# Tuning a nanobody against a cyanobacterial DNA-binding domain

The target was a protein from Cyanobacteriota that contains a KilA N-terminal/APSES-type helix-turn-helix DNA-binding domain, and the sequence used may cover only one domain of it. The binder was a nanobody.

Target sequence: MDLDIPLHLILAAMSDEGGMFKKTSAADFCARWTLDKKGVAIDQRGYREASKALLSELTGYQTTSTNIWLSDRERTPELVEKYLTLVDLVWMAEKLKEKAVDDSAKDM

Starting nanobody: QVQLVESGGGSVQAGGSLRLSCAASGYTFLDYVIAWFRQAPGKGDERVAVIQTRPGSTNYADSVKGRFTISQDNAKNTVYLQMNSLKPEDTALYYCASIHISSPSGEYDNWGQGTQVTVSS

This is the structural model for those sequences.
């Protein structure tokens, strides 16, 4: 993976004192990424199942656990939320890199 | 909480192009799903394109794939639908709708009034 994220942003995402990056809930994380990674939009049949699967693939937890996280943020381990926040940062940086390449290719 | 105002509709000959705009207020642009729907005479609603404003991921109905492009301008809180290679069957009332990412229902809770697109042979 060709990541271009500065170390200070990574450290901020892992810290309660980061200030710049608010920790994501699992539900909000999936609302941002399930369409991109699973092709299922929030308004399509199968969205929750795709979101449970995405979280399970990322974290290694079973879908019984990831199902709970989607419904109950209070029962989501803080370390899982920190990890998902870092994944959000990495994936967003990758998306911005892809967009810059695509925009350059269309520059006529 | 989000208000949506469409513009850019009109009449065009087959093979032509139009660009529709959906201006969103509320200023938390990166927290929404924005979709374009159309309703043709005698037909039900069809979702033609959707964008997840963060990270910008998109999806299209098969009927418009390759011809329509949904995009966004974060600075203007505006979503666009570029419609190329238009066909008479694309004639419809086009309207946008939104879902906030934290909405538990997954249902569109804000709707625009729509803009008419008419494609003549």
């Amino acid at each position: 993976m060709d990541l271009d994220i500065p170390l200070h942003l990574i450290l901020a995402a892992m810290s309660d004192e980061g200030g710049m990056f608010k920790k994501t809930s699992a539900a909000d994380f999936c609302a941002r990424w399930t369409l991109d990674k699973k092709g299922v939009a929030i308004d399509q049949r199968g969205y929750r199942e795709a979101s449970k699967a995405l979280l399970s693939e990322l974290t290694g937890y079973q879908t019984t656990s990831t199902n709970i996280w989607l419904s109950d943020r209070e029962r989501t381990p803080e370390l899982v939320e920190k990890y998902l926040t870092l994944v959000d940062l990495v994936w967003m940086a990758e998306k911005l890199k892809e967009k810059a390449v695509d925009d350059s290719a269309k520059d006529m | 909480q989000v208000q949506l105002v469409e513009s850019g509709g009109g009449s065009v000959q087959a093979g032509g192009s139009l660009r529709l705009s959906c201006a969103a207020s509320g200023y938390t642009f990166l927290d929404y799903v924005i979709a374009w729907f159309r309703q043709a005479p005698g037909k039900g609603d069809e979702r033609v394109a959707v964008i997840q404003t963060r990270p910008g991921s998109t999806n299209y109905a098969d009927s418009v794939k390759g011809r329509f492009t949904i995009s966004q301008d974060n600075a203007k809180n505006t979503v666009y639908l570029q419609m190329n290679s238009l066909k008479p069957e694309d004639t419809a009332l086009y309207y946008c709708a939104s879902i906030h990412i934290s909405s538990p229902s997954g249902e569109y809770d804000n709707w625009g009034q729509g803009t008419q697109v008419t494609v003549s042979s």

The site on the target combined a helical stretch (D28, A31, R32, W33, L35, D36), the following loop (G39, A41, I42, D43, Q44) and further helical residues (Y47, D88, M92, K95). Numbering runs sequentially along each chain rather than following an antibody scheme.

All structures and effects on binding described here came from computer prediction, not laboratory measurement. Each mutant was made from, and compared with, the best design so far, called the baseline.

## 1. R54K

R54K was predicted to weaken binding. In CDR2, the arginine had rested against the target's M92, close to the like-charged R32. Lysine touched both but kept the positive charge, and the nanobody's R47 gained contact with the target's Q44. Nothing here clearly explained the decline, and the starting design remained the baseline.

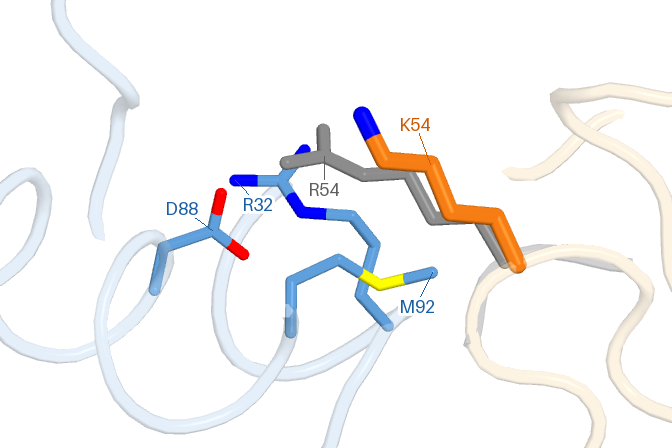
R54K beside the target's R32, D88 and M92, with the old side chain in gray, the new one in orange and target residues in blue. The close-ups each come from a single predicted structure, whose polar contacts are dashed; the text counts only contacts that most of the models share.

## 2. P55T

After P55T, predicted affinity was higher. Threonine kept this CDR2 position against the target's W33 and K95, while the nanobody's D31 gained a salt bridge to the target's R32. Releasing proline's backbone constraint may have let the loops settle more favorably. P55T was carried into the new baseline.

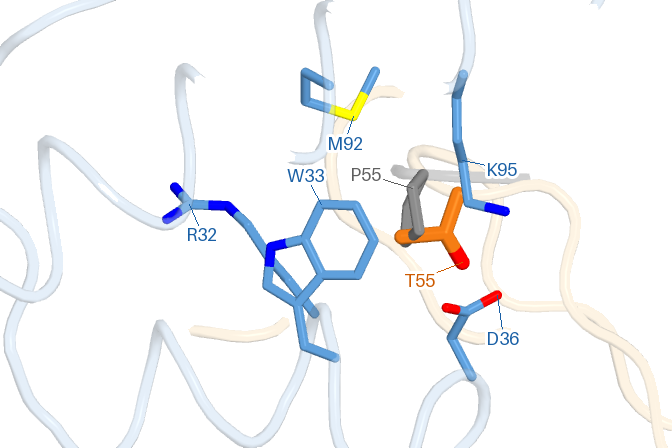
P55T with the target's R32, W33, D36, M92 and K95.

## 3. S102L

For predicted binding, S102L was very harmful. The CDR3 serine had hydrogen-bonded to the target's D28, which leucine could only lean against. The nanobody's I101 also lost contact with D28, and its R54 lost a salt bridge that the baseline made to the target's D88. A greasy group was probably a poor replacement for a hydroxyl beside a carboxylate.

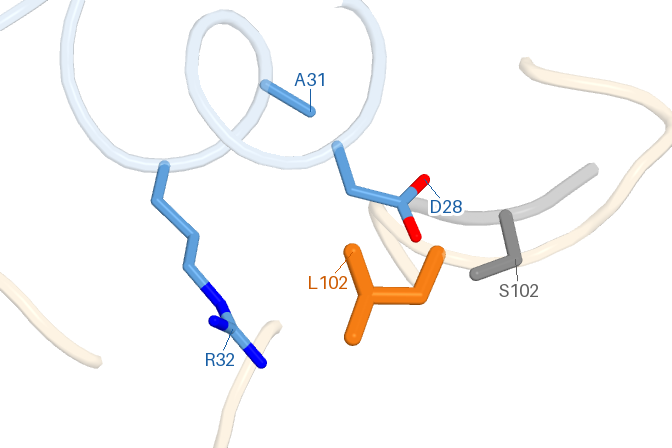
S102L with the target's D28, A31 and R32.

## 4. N59M

N59M left predicted binding about unchanged. The CDR2 asparagine had hydrogen-bonded to the backbone of the target's G39. Methionine instead lay against the target's L35 and Q44, and the nanobody's R47 nestled against the target's D43. The added packing may have offset the lost bond, and the baseline kept asparagine.

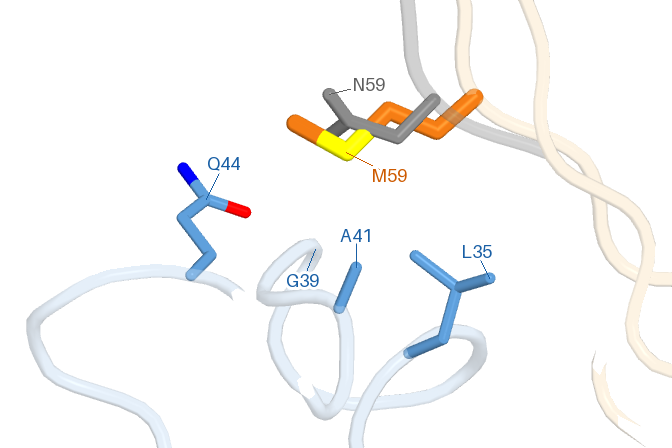
N59M with the target's L35, G39, A41 and Q44.

## 5. N59L

After N59L, predicted affinity was about the same. Leucine likewise traded the bond to the target's G39 for contact with L35, and the nanobody's R47 again rested against the target's D43. Position 59 appeared to accept either polar or nonpolar interactions, and the baseline stood.

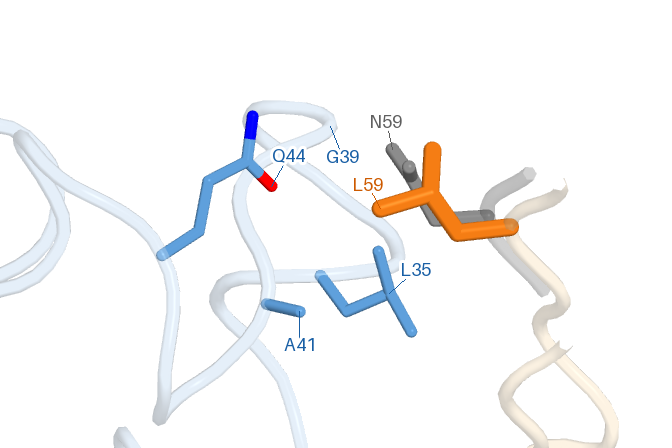
N59L with the target's L35, G39, A41 and Q44.

## 6. S57K

S57K did severe harm to predicted binding. This CDR2 serine had fitted against the target's L35 and D36, hydrogen-bonding to the latter. With lysine, the complex could not be modelled reliably. Although a positive charge near an aspartate looks attractive, the long side chain may not have fitted where a small hydroxyl did.

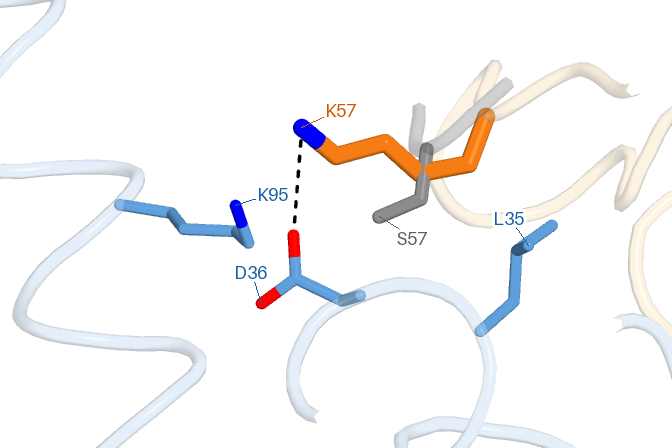
S57K with the target's L35, D36 and K95.

## 7. R54E

R54E was predicted to weaken binding greatly. In the baseline, arginine touched the target's R32 and M92 and formed a salt bridge with D88. Glutamate paired with R32 but gave up the other partners. The nanobody's D31 lost its own bridge to R32, and I101 lost the target's D28, while N59 gained the target's L35. Reversing the charge apparently cost more than the new pairing returned.

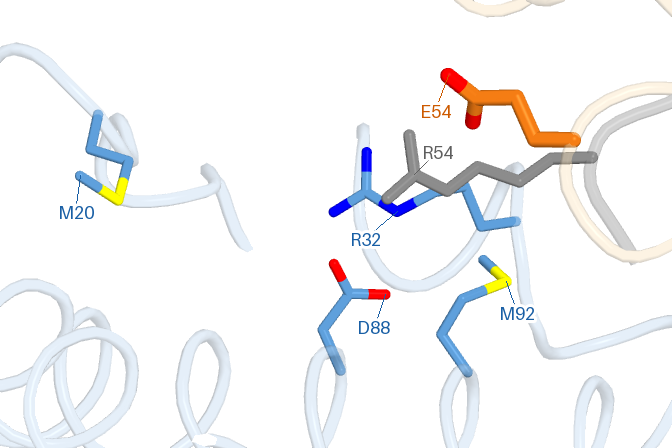
R54E with the target's M20, R32, D88 and M92.

## 8. Y108L

After Y108L, predicted affinity was far lower. The CDR3 tyrosine had both lain against the target's D43 and hydrogen-bonded to it. The leucine mutant had no dependable docking arrangement. Because ring and hydroxyl disappeared together, this result alone could not say which mattered.

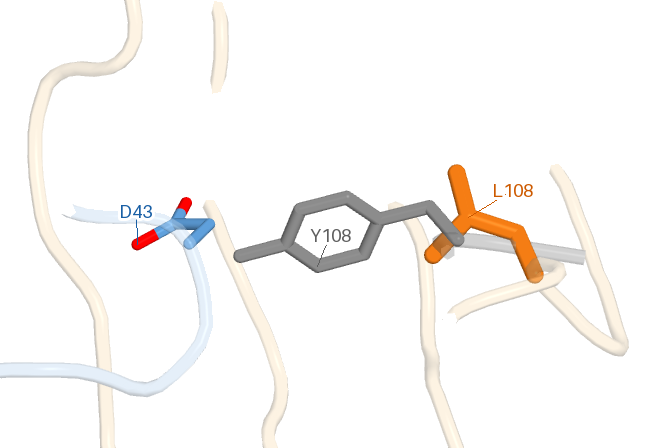
Y108L laid onto the baseline's pose, beside the target's D43.

## 9. Y108F

For predicted binding, Y108F was harmful. Phenylalanine kept the ring against the target's D43 but lacked the hydroxyl needed for the hydrogen bond. The decline was smaller than with leucine, suggesting that both parts of tyrosine contributed. The baseline retained Y108.

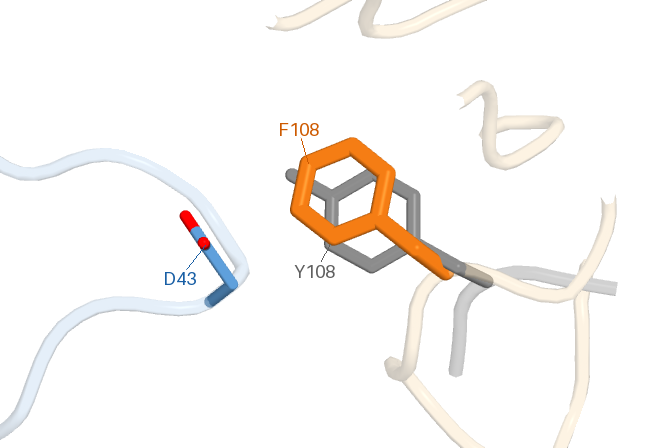
Y108F beside the target's D43.

## 10. Q52N

Q52N sharply weakened predicted binding. The CDR2 glutamine had rested against the target's R32 and hydrogen-bonded to the backbone of its A31. With asparagine, the nanobody's placement became uncertain. The amide was the same but its tether was one carbon shorter, so reach was probably the problem: a helix backbone can do little to meet a partner halfway.

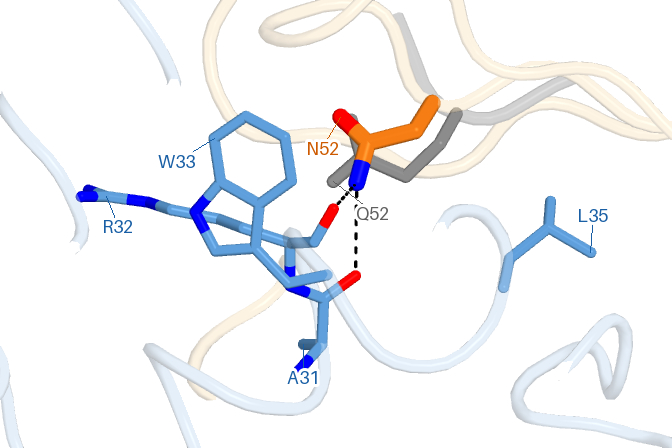
Q52N with the target's A31, R32, W33 and L35.

## 11. D31K

After D31K, predicted affinity was lower. The CDR1 aspartate had touched the target's R32 and formed a salt bridge with it. Lysine found no lasting partner, and the nanobody's I101 lost contact with the target's D28. Removing the negative charge that complemented R32 was a likely cause.

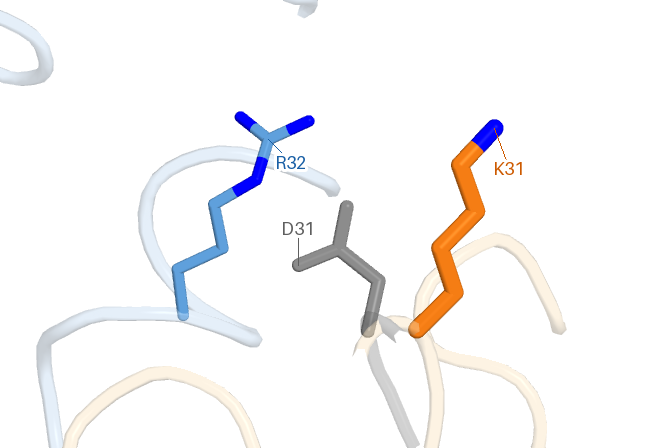
D31K beside the target's R32.

## 12. T55D

For predicted binding, T55D was strongly detrimental. Threonine had sat against the target's W33 and K95, whereas aspartate yielded no trustworthy model of the complex. Despite the nearby lysine, a carboxylate may have been poorly suited to a spot beside a tryptophan ring and near the target's acidic D36. Threonine stayed.

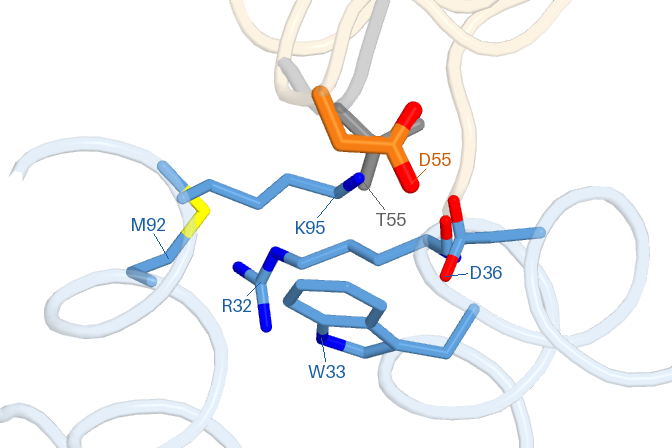
T55D laid onto the baseline's pose, with the target's R32, W33, D36, M92 and K95.

## 13. D31M

D31M was predicted to weaken binding severely. Methionine could not reproduce the salt bridge to the target's R32, and the mutant's position on the target was left in doubt. Both substitutions at this position pointed to the value of the acid, though the contacts did not explain why neutral methionine fared worse than lysine.

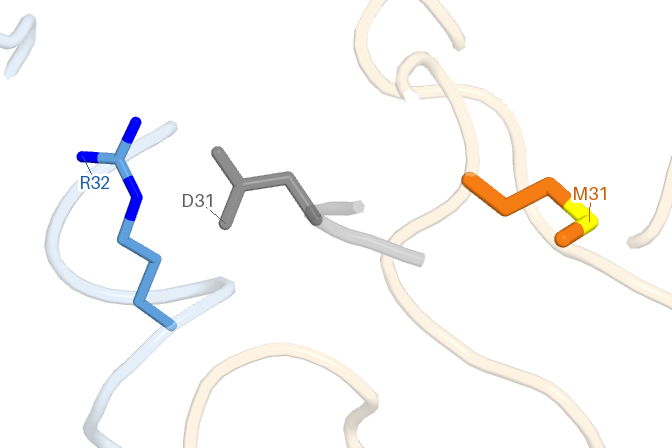
D31M laid onto the baseline's pose, beside the target's R32.

## 14. R54N

After R54N, predicted affinity was much lower. Asparagine only grazed the target's R32 and M92, and the salt bridge to D88 vanished. The nanobody's Q52 gained a hydrogen bond to the backbone of R32, while I101 lost the target's D28. Relieving the like-charge pairing was evidently not enough, probably because asparagine was too short to fill the space.

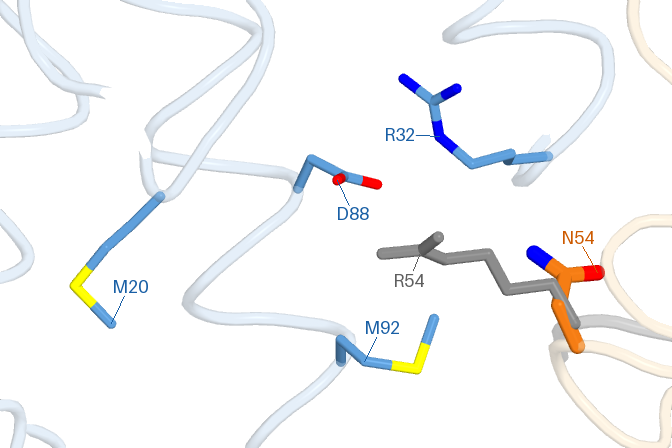
R54N with the target's M20, R32, D88 and M92.

## 15. S57F

For predicted binding, S57F was highly damaging. It exchanged the hydroxyl that bonded to the target's D36 for a bulky ring, and no credible bound arrangement emerged. Lysine and phenylalanine differ in chemistry but are both large, which suggested limited room beside the target's L35 and D36.

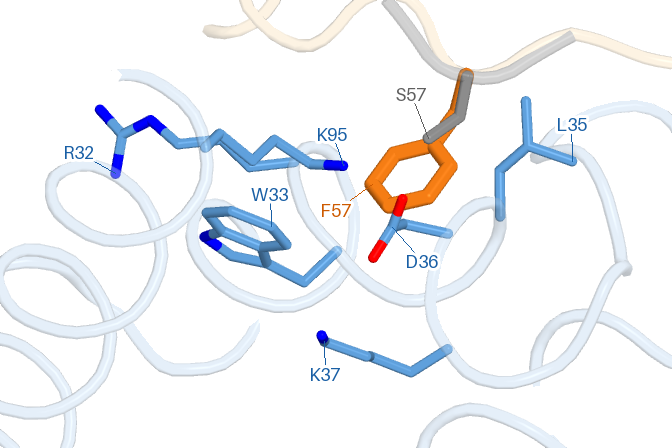
S57F laid onto the baseline's pose, with the target's R32, W33, L35, D36, K37 and K95.

## 16. V50F

V50F weakened predicted binding. The CDR2 valine had just brushed the target's A41, whereas phenylalanine reached L35, A41, I42 and D43. The nanobody's N59 also gained contact with A41 and a hydrogen bond to the target's Q44, but its V33 lost touch with I42. The ring may have wedged the surfaces out of their preferred fit despite touching more of the target.

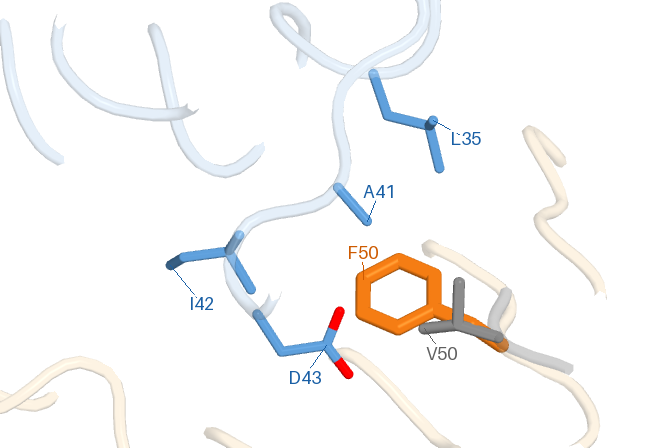
V50F with the target's L35, A41, I42 and D43.

## 17. S57P

After S57P, predicted affinity was lower. Proline still fitted against the target's L35 and D36 but could not hydrogen-bond to D36. The nanobody's T55 picked up contact with the target's R32 and a bond to its backbone. This milder loss, compared with lysine and phenylalanine, suggested that both small size and the hydroxyl counted. Serine stayed in the baseline.

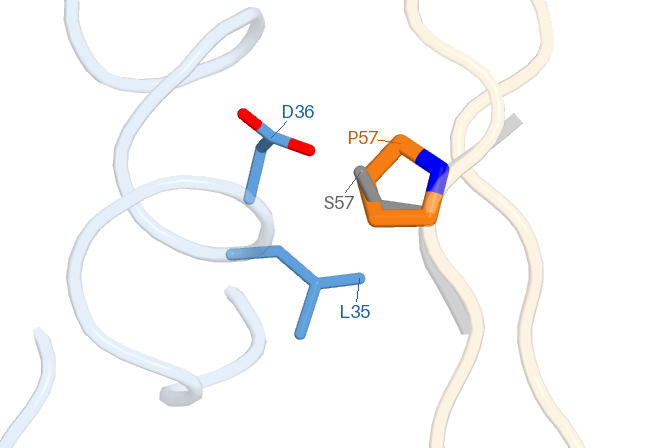
S57P with the target's L35 and D36.

## 18. G106L

For predicted binding, G106L was beneficial. The CDR3 glycine had made no persistent contact, while leucine reached the target's I42 with no other contact lost. Covering this nonpolar loop residue with another nonpolar side chain was the likely source of the gain. G106L joined P55T in the baseline.

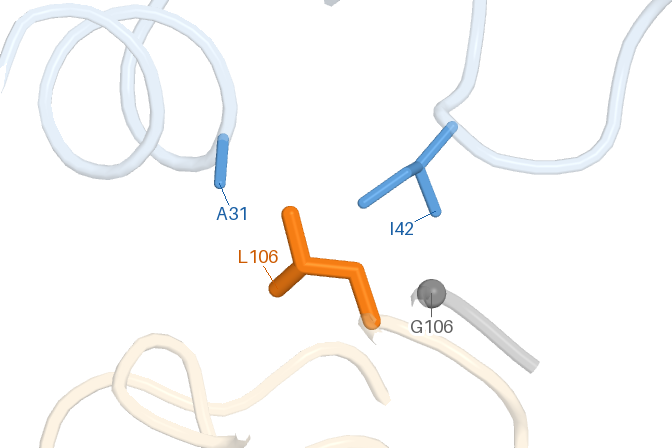
G106L with the target's A31 and I42.

## 19. R54Y

R54Y was predicted to strengthen binding. Tyrosine lay against the target's R32, W33, D88 and M92, replacing arginine's salt bridge to D88 with a hydrogen bond. The nanobody's T55 gained contact with the target's D36. Its D31 fitted less closely against R32 but kept the salt bridge, and I101 lost the target's D28.

Tyrosine probably succeeded by filling the space and reaching D88 without setting a positive charge beside R32, a combination that lysine, glutamate and asparagine did not offer. The mutation was kept.

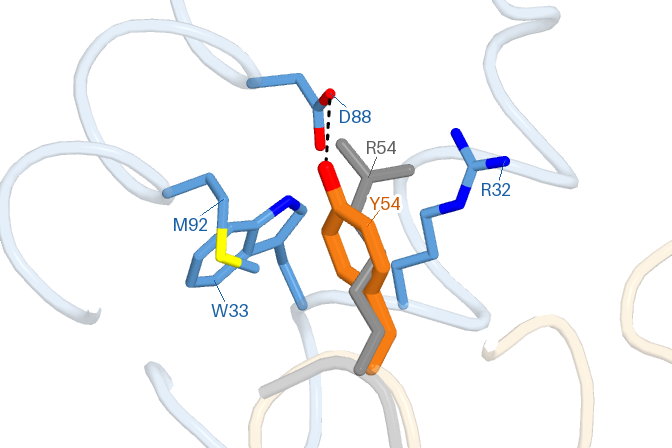
R54Y with the target's R32, W33, D88 and M92.

## What this target wants from a binder

The best design was R54Y/P55T/G106L. Its predicted binding was far better than that of the starting nanobody, and its interface was modelled with confidence.

Final nanobody: QVQLVESGGGSVQAGGSLRLSCAASGYTFLDYVIAWFRQAPGKGDERVAVIQTYTGSTNYADSVKGRFTISQDNAKNTVYLQMNSLKPEDTALYYCASIHISSPSLEYDNWGQGTQVTVSS

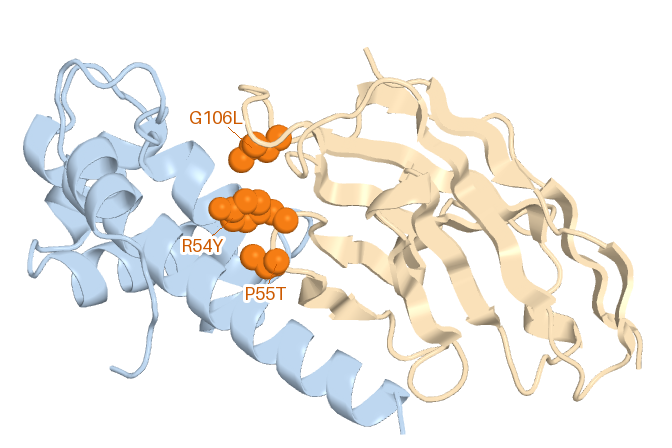
The whole final complex, with the target in pale blue, the nanobody in pale orange and the side chains that differ from the start as orange spheres.

Around the target's R32, the predictions favored an acid at nanobody position 31, a glutamine at 52 long enough to reach the backbone of the target's A31, and a tyrosine at 54 spanning the patch formed with W33, D88 and M92. Beside the target's W33, small, neutral threonine was preferred at position 55.

At the target's aspartates, the predictions repeatedly favored hydroxyl groups: the nanobody's S102 for D28, S57 for D36, Y108 for D43 and Y54 for D88. The target's I42 was best served by nonpolar contact from the nanobody's L106, alongside V33. The nanobody's V33, R47 (salt-bridged to the target's D43) and I101 (against the target's A31 and R32) were never mutated, so their importance went untested. Position 59 was tolerant.

The predictions argued against removing those hydroxyls, adding bulk at nanobody positions 50 or 57, shortening 52 or 54, placing an acid at 54 or 55, or giving up the acid at 31. Overall, they favored adding well-matched packing while preserving the polar contacts that appeared to hold the nanobody in place.